Minibinder substitutions against a gamma-glutamylcyclotransferase family protein

The binder covers a surface of helices, short strands and loops, where hydrophobic side chains lie among charged ones. The target is a gamma-glutamylcyclotransferase family protein from Rhabditomorpha, possibly a single domain of it, and the binder has 67 residues in three helices. All structures and binding outcomes here are computed, not measured.

Target sequence: MGEKFKVFVYGTLKTGEPNYKVLSETDGEYRFISSGTTVEKFPLVVGTKYNIPFLLDDAGNGNNIEGEMYEVCEKKLKVLDELEAYPTLYDRKKVEIKLPSGTTETAFIYLLKSWRPDLLSTSSEMMTNYSSLGAHGRPYVDSENLTNENEMYEAM

Starting binder: RRHYRGYSERRFLRLLFHRLLVFLHVILDISEEEEEEVMREFFEVERNGDDDELEDKFYELFYRYFP

Folding the sequences together gives this model.
């Protein structure tokens, strides 16, 4: 019986989003707890030519963010840390999540801790809920497609 | 070995590399030419090397830009 951690995901790792398989198919245990919404506001945008959702470490700006809370073991947490390049590139912070029941729980969230000054002006509008095929019109560019020379050049 | 149950190491390394490309744009604003060179280096090893060689290449590239 290992220690368990609550992690809130808001982007491509959510149920039905392109990288959910990182939760479901890598080593370690995971369990869906609930949908939820961050109590604090954060900027969530889709940016770069790869159409990546970014949640920016700029609390108080943007929106309350909808997402999914999971319970994961330490091994799975390390997978997520590696994916996000924590602590080098993303930060992992505890935040309050409001659940549909009306209660609040604390969970880890990954936040981009630094970015180019023009990121927001070159990204989508700030949103409350990410979907790869959402209204922003910027479908996620899947890592499986990076070796296709035509798709790679066209995505530029 | 590293994070696998049904998710291969090569598949995960490709996802990590995808993330690296994103960070190069978001933080460092690399040129398209430099990004193409980085892609060529990684994918050359993906085609010609084993999992350990690909992992070594990924971390070589990562620490080149984020030491």
């Amino acid at each position: 019986m290992g220690e368990k951690f609550k992690v809130f995901v808001y982007g491509t790792l959510k149920t039905g989003e392109p990288n959910y398989k990182v939760l479901s198919e890598t080593d370690g245990e995971y369990r869906f707890i609930s949908s939820g919404t961050t109590v604090e506001k954060f900027p969530l945008v889709v940016g770069t030519k790869y159409n990546i959702p970014f949640l920016l470490d700029d609390a108080g700006n943007g929106n309350n963010i909808e997402g999914e809370m999971y319970e994961v073991c330490e091994k799975k947490l390390k997978v997520l840390d590696e994916l996000e390049a924590y602590p080098t590139l993303y930060d992992r912070k505890k935040v309050e999540i409001k659940l549909p029941s009306g209660t609040t729980e604390t969970a880890f969230i990954y936040l981009l801790k630094s970015w180019r000054p023009d990121l927001l002006s070159t990204s989508s509008e700030m949103m409350t809920n990410y979907s790869s095929l959402g209204a922003h019109g910027r479908p996620y560019v899947d890592s499986e497609n990076l070796t296709n020379e035509n798709e790679m050049y066209e995505a530029m | 070995r590293r994070h696998y149950r049904g998710y291969s190491e090569r598949r995960f390394l490709r996802l990590l590399f995808h993330r690296l490309l994103v960070f190069l744009h978001v933080i460092l604003d690399i040129s398209e030419e430099e990004e193409e060179e980085v892609m060529r280096e990684f994918f050359e090893v993906e085609r010609n090397g084993d999992d350990d060689e690909l992992e070594d290449k990924f971390y070589e590239l990562f620490y080149r830009y984020f030491p």

Every substitution is in the binder, and each mutant is compared with the parent sequence, meaning the best design up to that point.

1. With tyrosine in place of Leu16, in the first helix, the mutant comes out behind in the prediction. Leucine rests against target Glu82 and Leu83, whereas tyrosine keeps only Leu83. Binder Phe12 also loses Glu82, and binder Arg11 loses its salt bridge to target Glu144. The longer, rigid ring probably fits poorly and displaces its neighbours. Leucine stays.

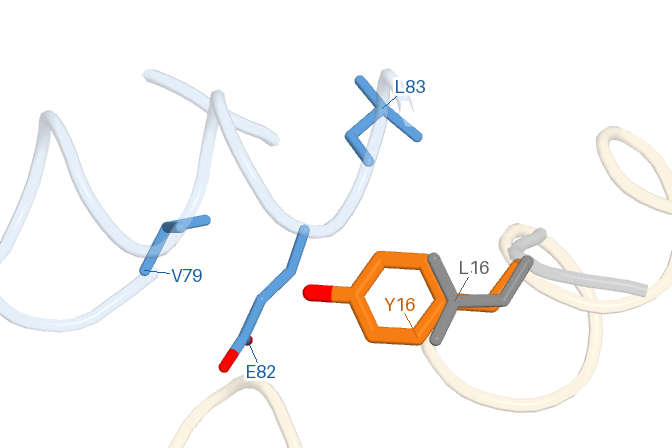
Tyrosine in place of Leu16 near target Val79, Glu82 and Leu83, with the old side chain gray, the new one orange and target residues blue. The close-ups each come from a single predicted structure, whose polar contacts are dashed; only those that persist from model to model count as bonds in the text.

2. Arginine in place of Glu36, in the second helix, leaves predicted binding unchanged. The glutamate has no consistent partner, while arginine reaches target Tyr153, and binder Arg47 gains a salt bridge to target Glu154. These contacts at the edge of the site appear to add little, and the parent sequence is kept.

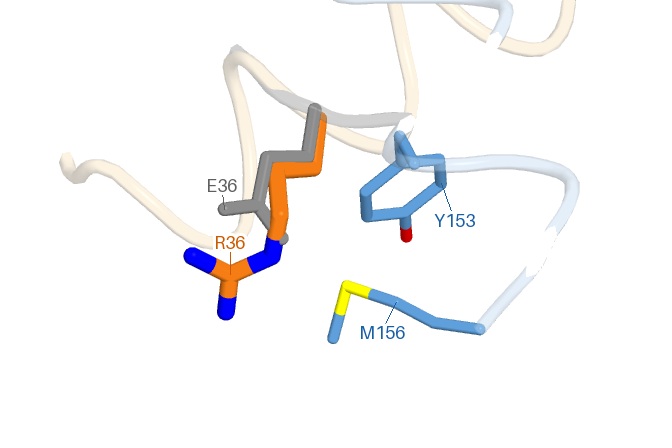
Arginine in place of Glu36, with target Tyr153 and Met156.

3. This mutant has valine in place of Tyr7, lysine in place of Arg11 and glutamine in place of Phe62. The modelled interface deteriorates. In the opening loop, valine keeps target Glu25 and Thr26 but misses Lys21 and Val22. Lysine gives up arginine's salt bridges to target Glu25 and Glu144. In the third helix, glutamine only grazes target Ala85, where phenylalanine covers Ala85, Thr88 and Leu89. Any of these losses could be responsible, and none of the substitutions is kept.

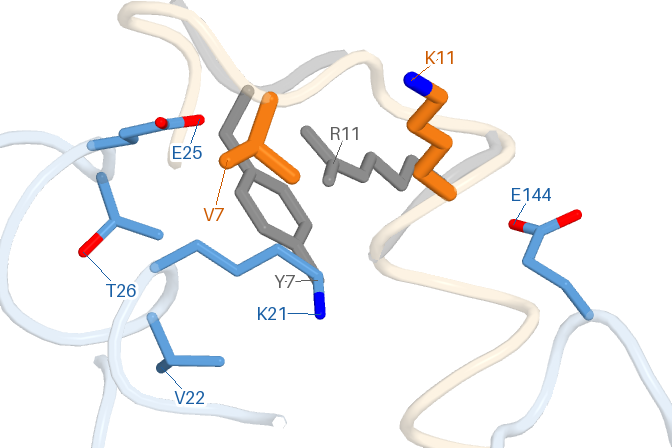
Valine in place of Tyr7 and lysine in place of Arg11, with target Lys21, Val22, Glu25, Thr26 and Glu144.

4. Aspartate in place of Arg2 makes no clear difference to predicted binding. The salt bridge from this loop residue to target Glu82 disappears, but binder Tyr4 now hydrogen-bonds to Glu82 and touches target Val79. The loop seems able to trade one contact for another. The parent sequence stands.

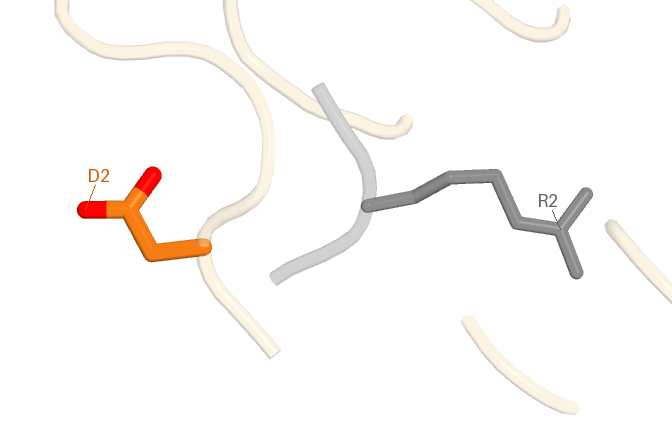
Aspartate in place of Arg2, with the old binder laid onto the new pose and no target residue close enough to draw.

5. With glutamine in place of Arg5, the mutant is about as likely to bind, by the model. Either residue forms a backbone hydrogen bond with target Asp27, which suggests that the positive charge matters little at this loop position. Arginine is retained.

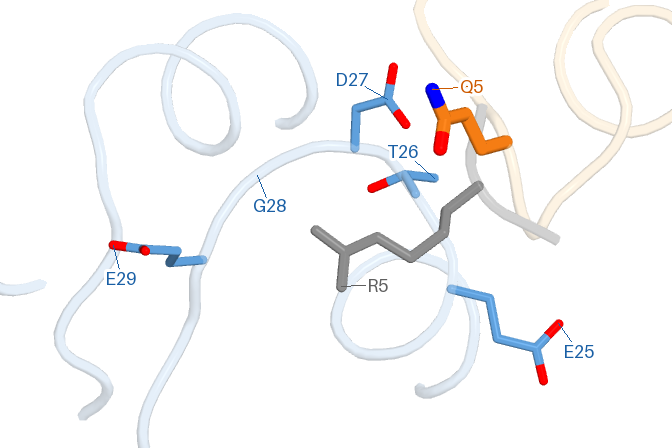
Glutamine in place of Arg5, beside target Glu25, Thr26 and Asp27.

6. Methionine in place of Phe12, leucine in place of Phe17 and phenylalanine in place of Tyr59 are tested together, and predicted binding is weaker. Phe12 lies against target Val79 and Glu82, while methionine only brushes Thr26 and Val79. Residue 17 is marginal to target Leu146 in both forms. Removing the hydroxyl of Tyr59 removes its hydrogen bond to target Glu82. Positions 12 and 59 are the likelier causes, though this mutant cannot separate them, and it is dropped.

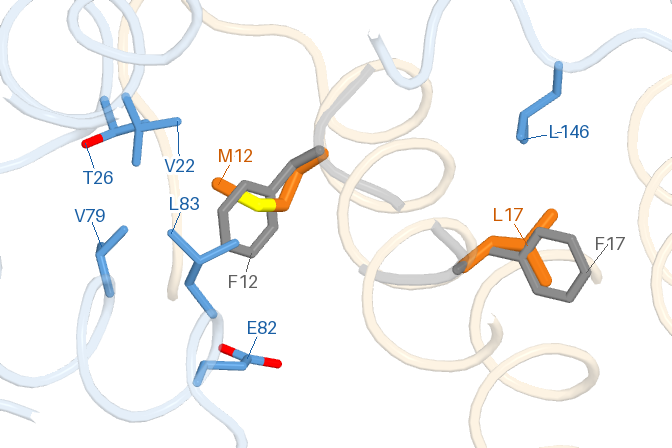
Methionine in place of Phe12 and leucine in place of Phe17, with target Thr26, Val79, Glu82, Leu83 and Leu146.

7. For lysine in place of Arg2, the prediction is level with the parent sequence. Lysine preserves the positive charge and the salt bridge to target Glu82. Since aspartate is also tolerated here, that bridge looks optional. Arg2 remains.

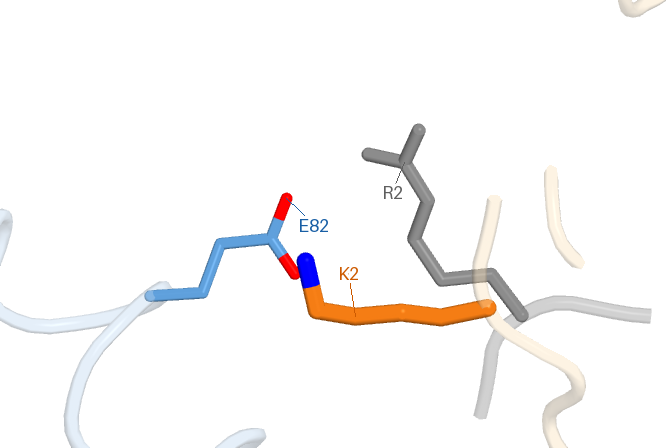
Lysine in place of Arg2, with target Glu82.

8. Tyrosine in place of His3 leaves the modelled interface about as good as before. Histidine touches target Val79 and hydrogen-bonds to Glu82; tyrosine does neither and just skims target Asp27. The first few binder residues again seem to contribute little, and the substitution is not adopted.

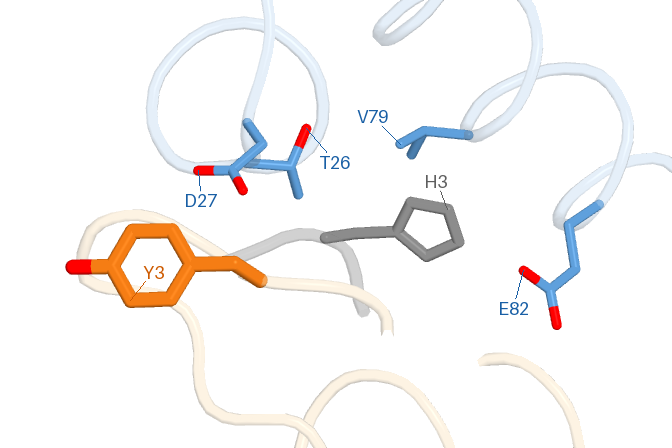
Tyrosine in place of His3, with target Thr26, Asp27, Val79 and Glu82.

9. With leucine in place of Tyr7, predicted binding holds steady. Leucine loses target Lys21 and Val22, keeps Glu25 and Thr26, and adds a main-chain hydrogen bond with Glu25. Binder Arg11 also no longer sits close to the like charge of target Lys21. Gains and losses may cancel, so an aromatic ring does not appear essential. The parent sequence keeps tyrosine.

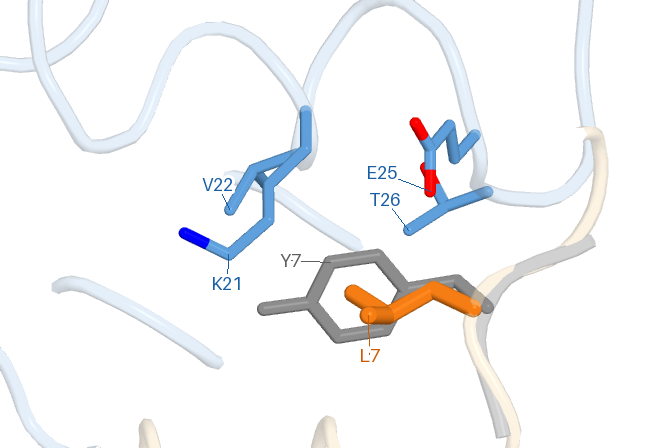
Leucine in place of Tyr7, with target Lys21, Val22, Glu25 and Thr26.

10. This mutant has tyrosine in place of Phe23, aspartate in place of His25 and leucine in place of Glu32. Predicted binding is unchanged. Tyrosine keeps target Leu89 and Tyr90, trades Leu112 for Ala85, and hydrogen-bonds to the backbone of Leu83 and Glu84. Aspartate loses target Lys49 and Tyr50 but forms a salt bridge with Arg116, as binder Asp29 loses its own. Leucine scarcely reaches Lys49. Opposing effects could be hidden here, and none of the substitutions goes forward.

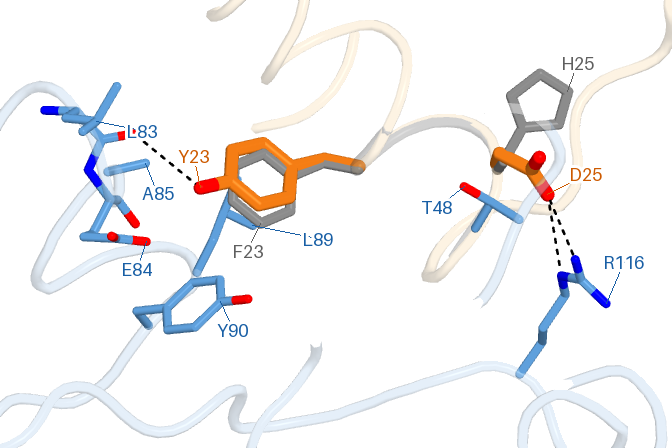
Tyrosine in place of Phe23 and aspartate in place of His25, with target Thr48, Leu83, Glu84, Leu89, Tyr90 and Arg116.

11. Glutamine in place of Asp29, in the loop after the first helix, comes out even in the prediction. The neutral amide still leans on target Arg116 but cannot form the salt bridge, and binder Ile27 picks up target Leu89. The charge pair appears dispensable. The parent sequence stays as it is.

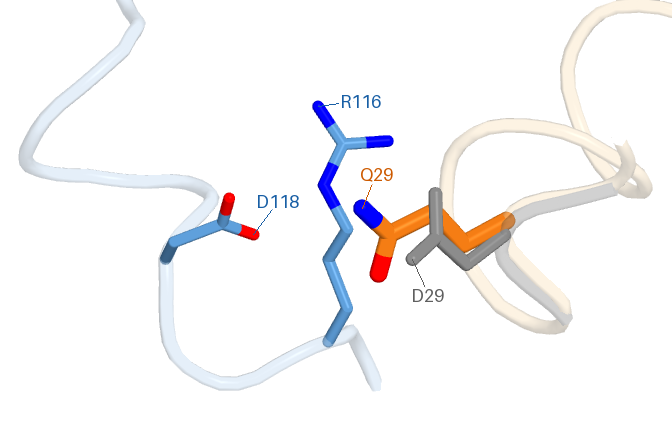
Glutamine in place of Asp29, with target Arg116 and Asp118.

12. With glycine in place of Asp29, the modelled interface improves. The salt bridge to target Arg116 goes, along with nearly all contact at this position, and binder His25 loses its contacts with target Lys49 and Arg116. Elsewhere, binder His18 gains a hydrogen bond to target Tyr140, and binder Phe23 and Ile27 reach target Ala85 and Leu89 respectively. Glutamine removes the charge without this benefit, so glycine's small size or backbone freedom may let the helix settle better. This mutant becomes the parent sequence.

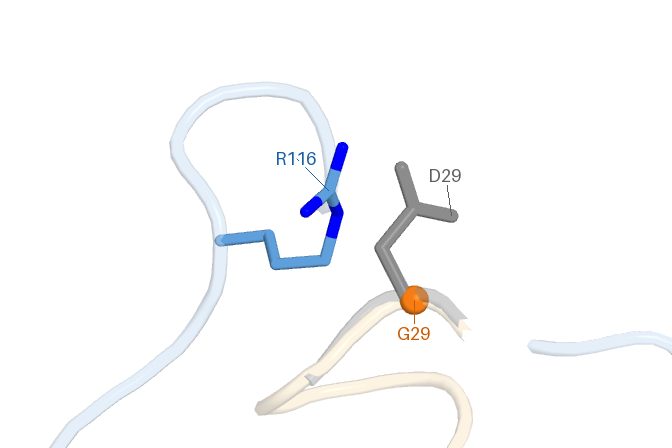
Glycine in place of Asp29, with target Arg116.

13. Combining arginine in place of Glu9, alanine in place of Val26 and arginine in place of Glu36 gives a mutant that is more likely to bind, by the model. Residue 9, in the first helix, has no consistent partner in either form here, and Arg36 only grazes target Tyr153. Near the end of the first helix, alanine lets go of target Leu112 and Leu119 but keeps Phe54 and the main-chain hydrogen bond with Arg116. Binder His25 gains contact with target Thr48 and Lys49. A closer-seated helix or added positive charge near an acidic target could each help, but neither is isolated. All three substitutions are carried forward.

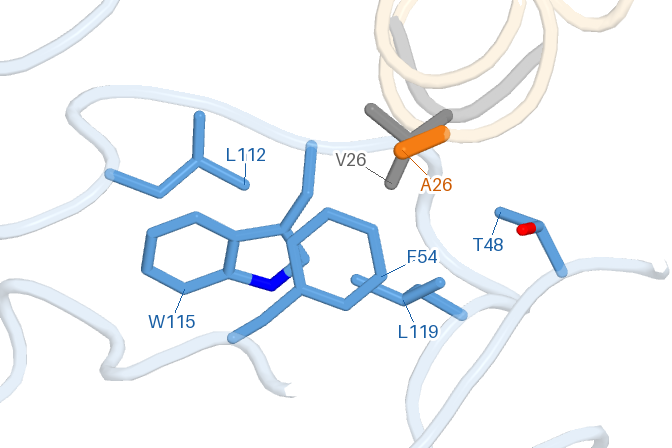
Alanine in place of Val26, with target Thr48, Phe54, Leu112, Trp115 and Leu119.

14. Alanine in place of Val22 comes out ahead in the prediction. Valine meets target Tyr50, Ile52 and Phe54, and alanine keeps Tyr50 and Ile52. Earlier in the same helix, binder Phe12 gains target Leu83, binder Arg19 hydrogen-bonds to the Leu83 backbone, and binder His18 recovers the hydrogen bond to target Tyr140 that the previous mutant lacks. Alanine is smaller and favors helices more than branched valine does, so it plausibly lets the helix lie closer. It joins the parent sequence.

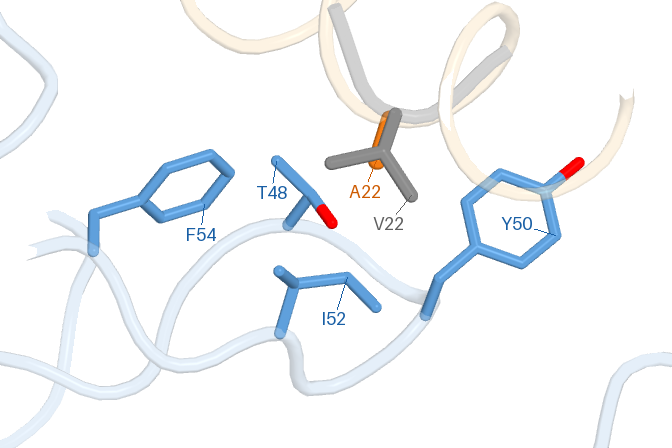
Alanine in place of Val22, with target Thr48, Tyr50, Ile52 and Phe54.

15. Aspartate in place of Arg36 leaves predicted binding much the same. The faint contact with target Tyr153 disappears and nothing replaces it. As in mutant 2, charge seems unimportant here, which suggests that the gain in mutant 13 comes from position 9, position 26 or both. Arginine stays.

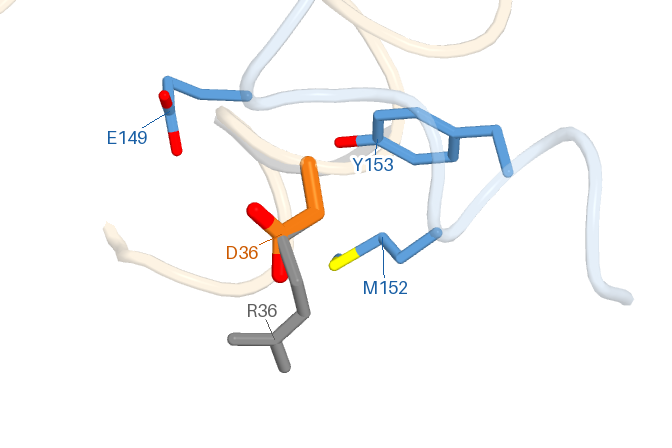
Aspartate in place of Arg36, with target Glu149, Met152 and Tyr153.

16. With tryptophan in place of Leu16, predicted binding is greatly reduced. Tryptophan touches target Glu82 and hydrogen-bonds to its backbone, but loses Leu83. Binder Phe12 loses Glu82, and binder Tyr4 loses target Asp27. Together with the tyrosine mutant, this points to a space that suits leucine and is too tight for a large ring. Leucine is retained.

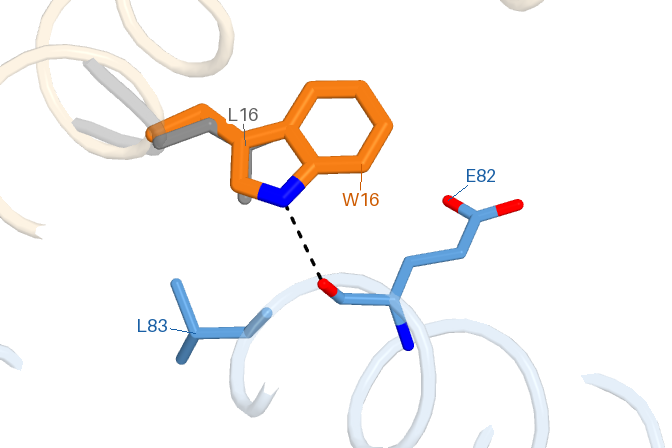
Tryptophan in place of Leu16, with target Glu82 and Leu83.

17. Alanine in place of Phe23 leaves the mutant about level in the prediction. Phenylalanine spans target Phe54, Leu89, Tyr90 and Leu112, while alanine hardly reaches Leu89, and binder Ile27 loses Leu89 as well. The contacts do not explain why so much hydrophobic packing can go without a clear cost. The parent sequence keeps phenylalanine.

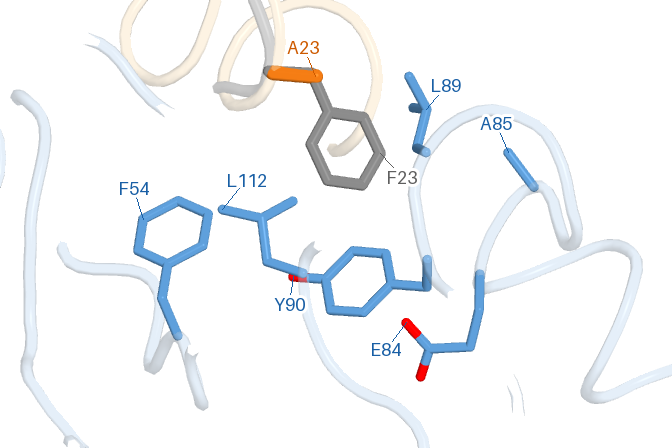
Alanine in place of Phe23, with target Phe54, Leu89, Tyr90 and Leu112.

The best design is mutant 14, which differs from the start by Arg9, Ala22, Ala26, Gly29 and Arg36. It comes out far ahead of the starting binder in the prediction, and its interface is modelled with confidence. In this final model, binder Arg9 forms a salt bridge with target Glu82, and binder Ala26 also touches target Leu119.

Final binder: RRHYRGYSRRRFLRLLFHRLLAFLHAILGISEEEEREVMREFFEVERNGDDDELEDKFYELFYRYFP

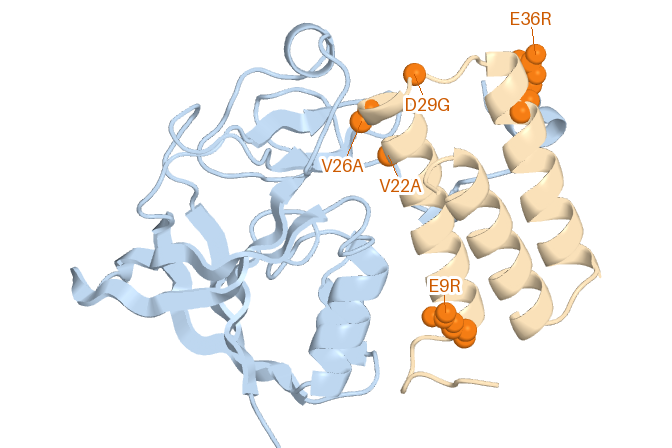
The whole final complex, with the target pale blue, the binder pale orange and side chains that differ from the start as orange spheres.

The predictions favor a binder whose first helix lies close along the target. At one end, binder Leu16 and Phe12 cover target Glu82 and Leu83, with leucine preferred to either large ring tried at 16. Further along, alanine is favored over valine at 22, facing target Tyr50 and Ile52, and glycine is favored at 29, just past the helix. Alanine also suits 26, against target Phe54, though it is tested only in combination.

Binder His18, Arg19, Leu21 and Glu35 are never varied, but in the model they supply hydrogen bonds, salt bridges and packing around target Tyr50, Tyr140, Glu84 and Lys49. Arg11, Phe12, Tyr59 and Phe62 are prudent to keep for their charge, rings or hydroxyl, although the evidence comes only from grouped substitutions. Binder positions 2, 3, 5, 23 and 36 tolerate the replacements tried, and position 7 accepts leucine. The predictions argue against added bulk at 16 and 22, and against assuming that an extra salt bridge or contact at the edge of the site will improve the design.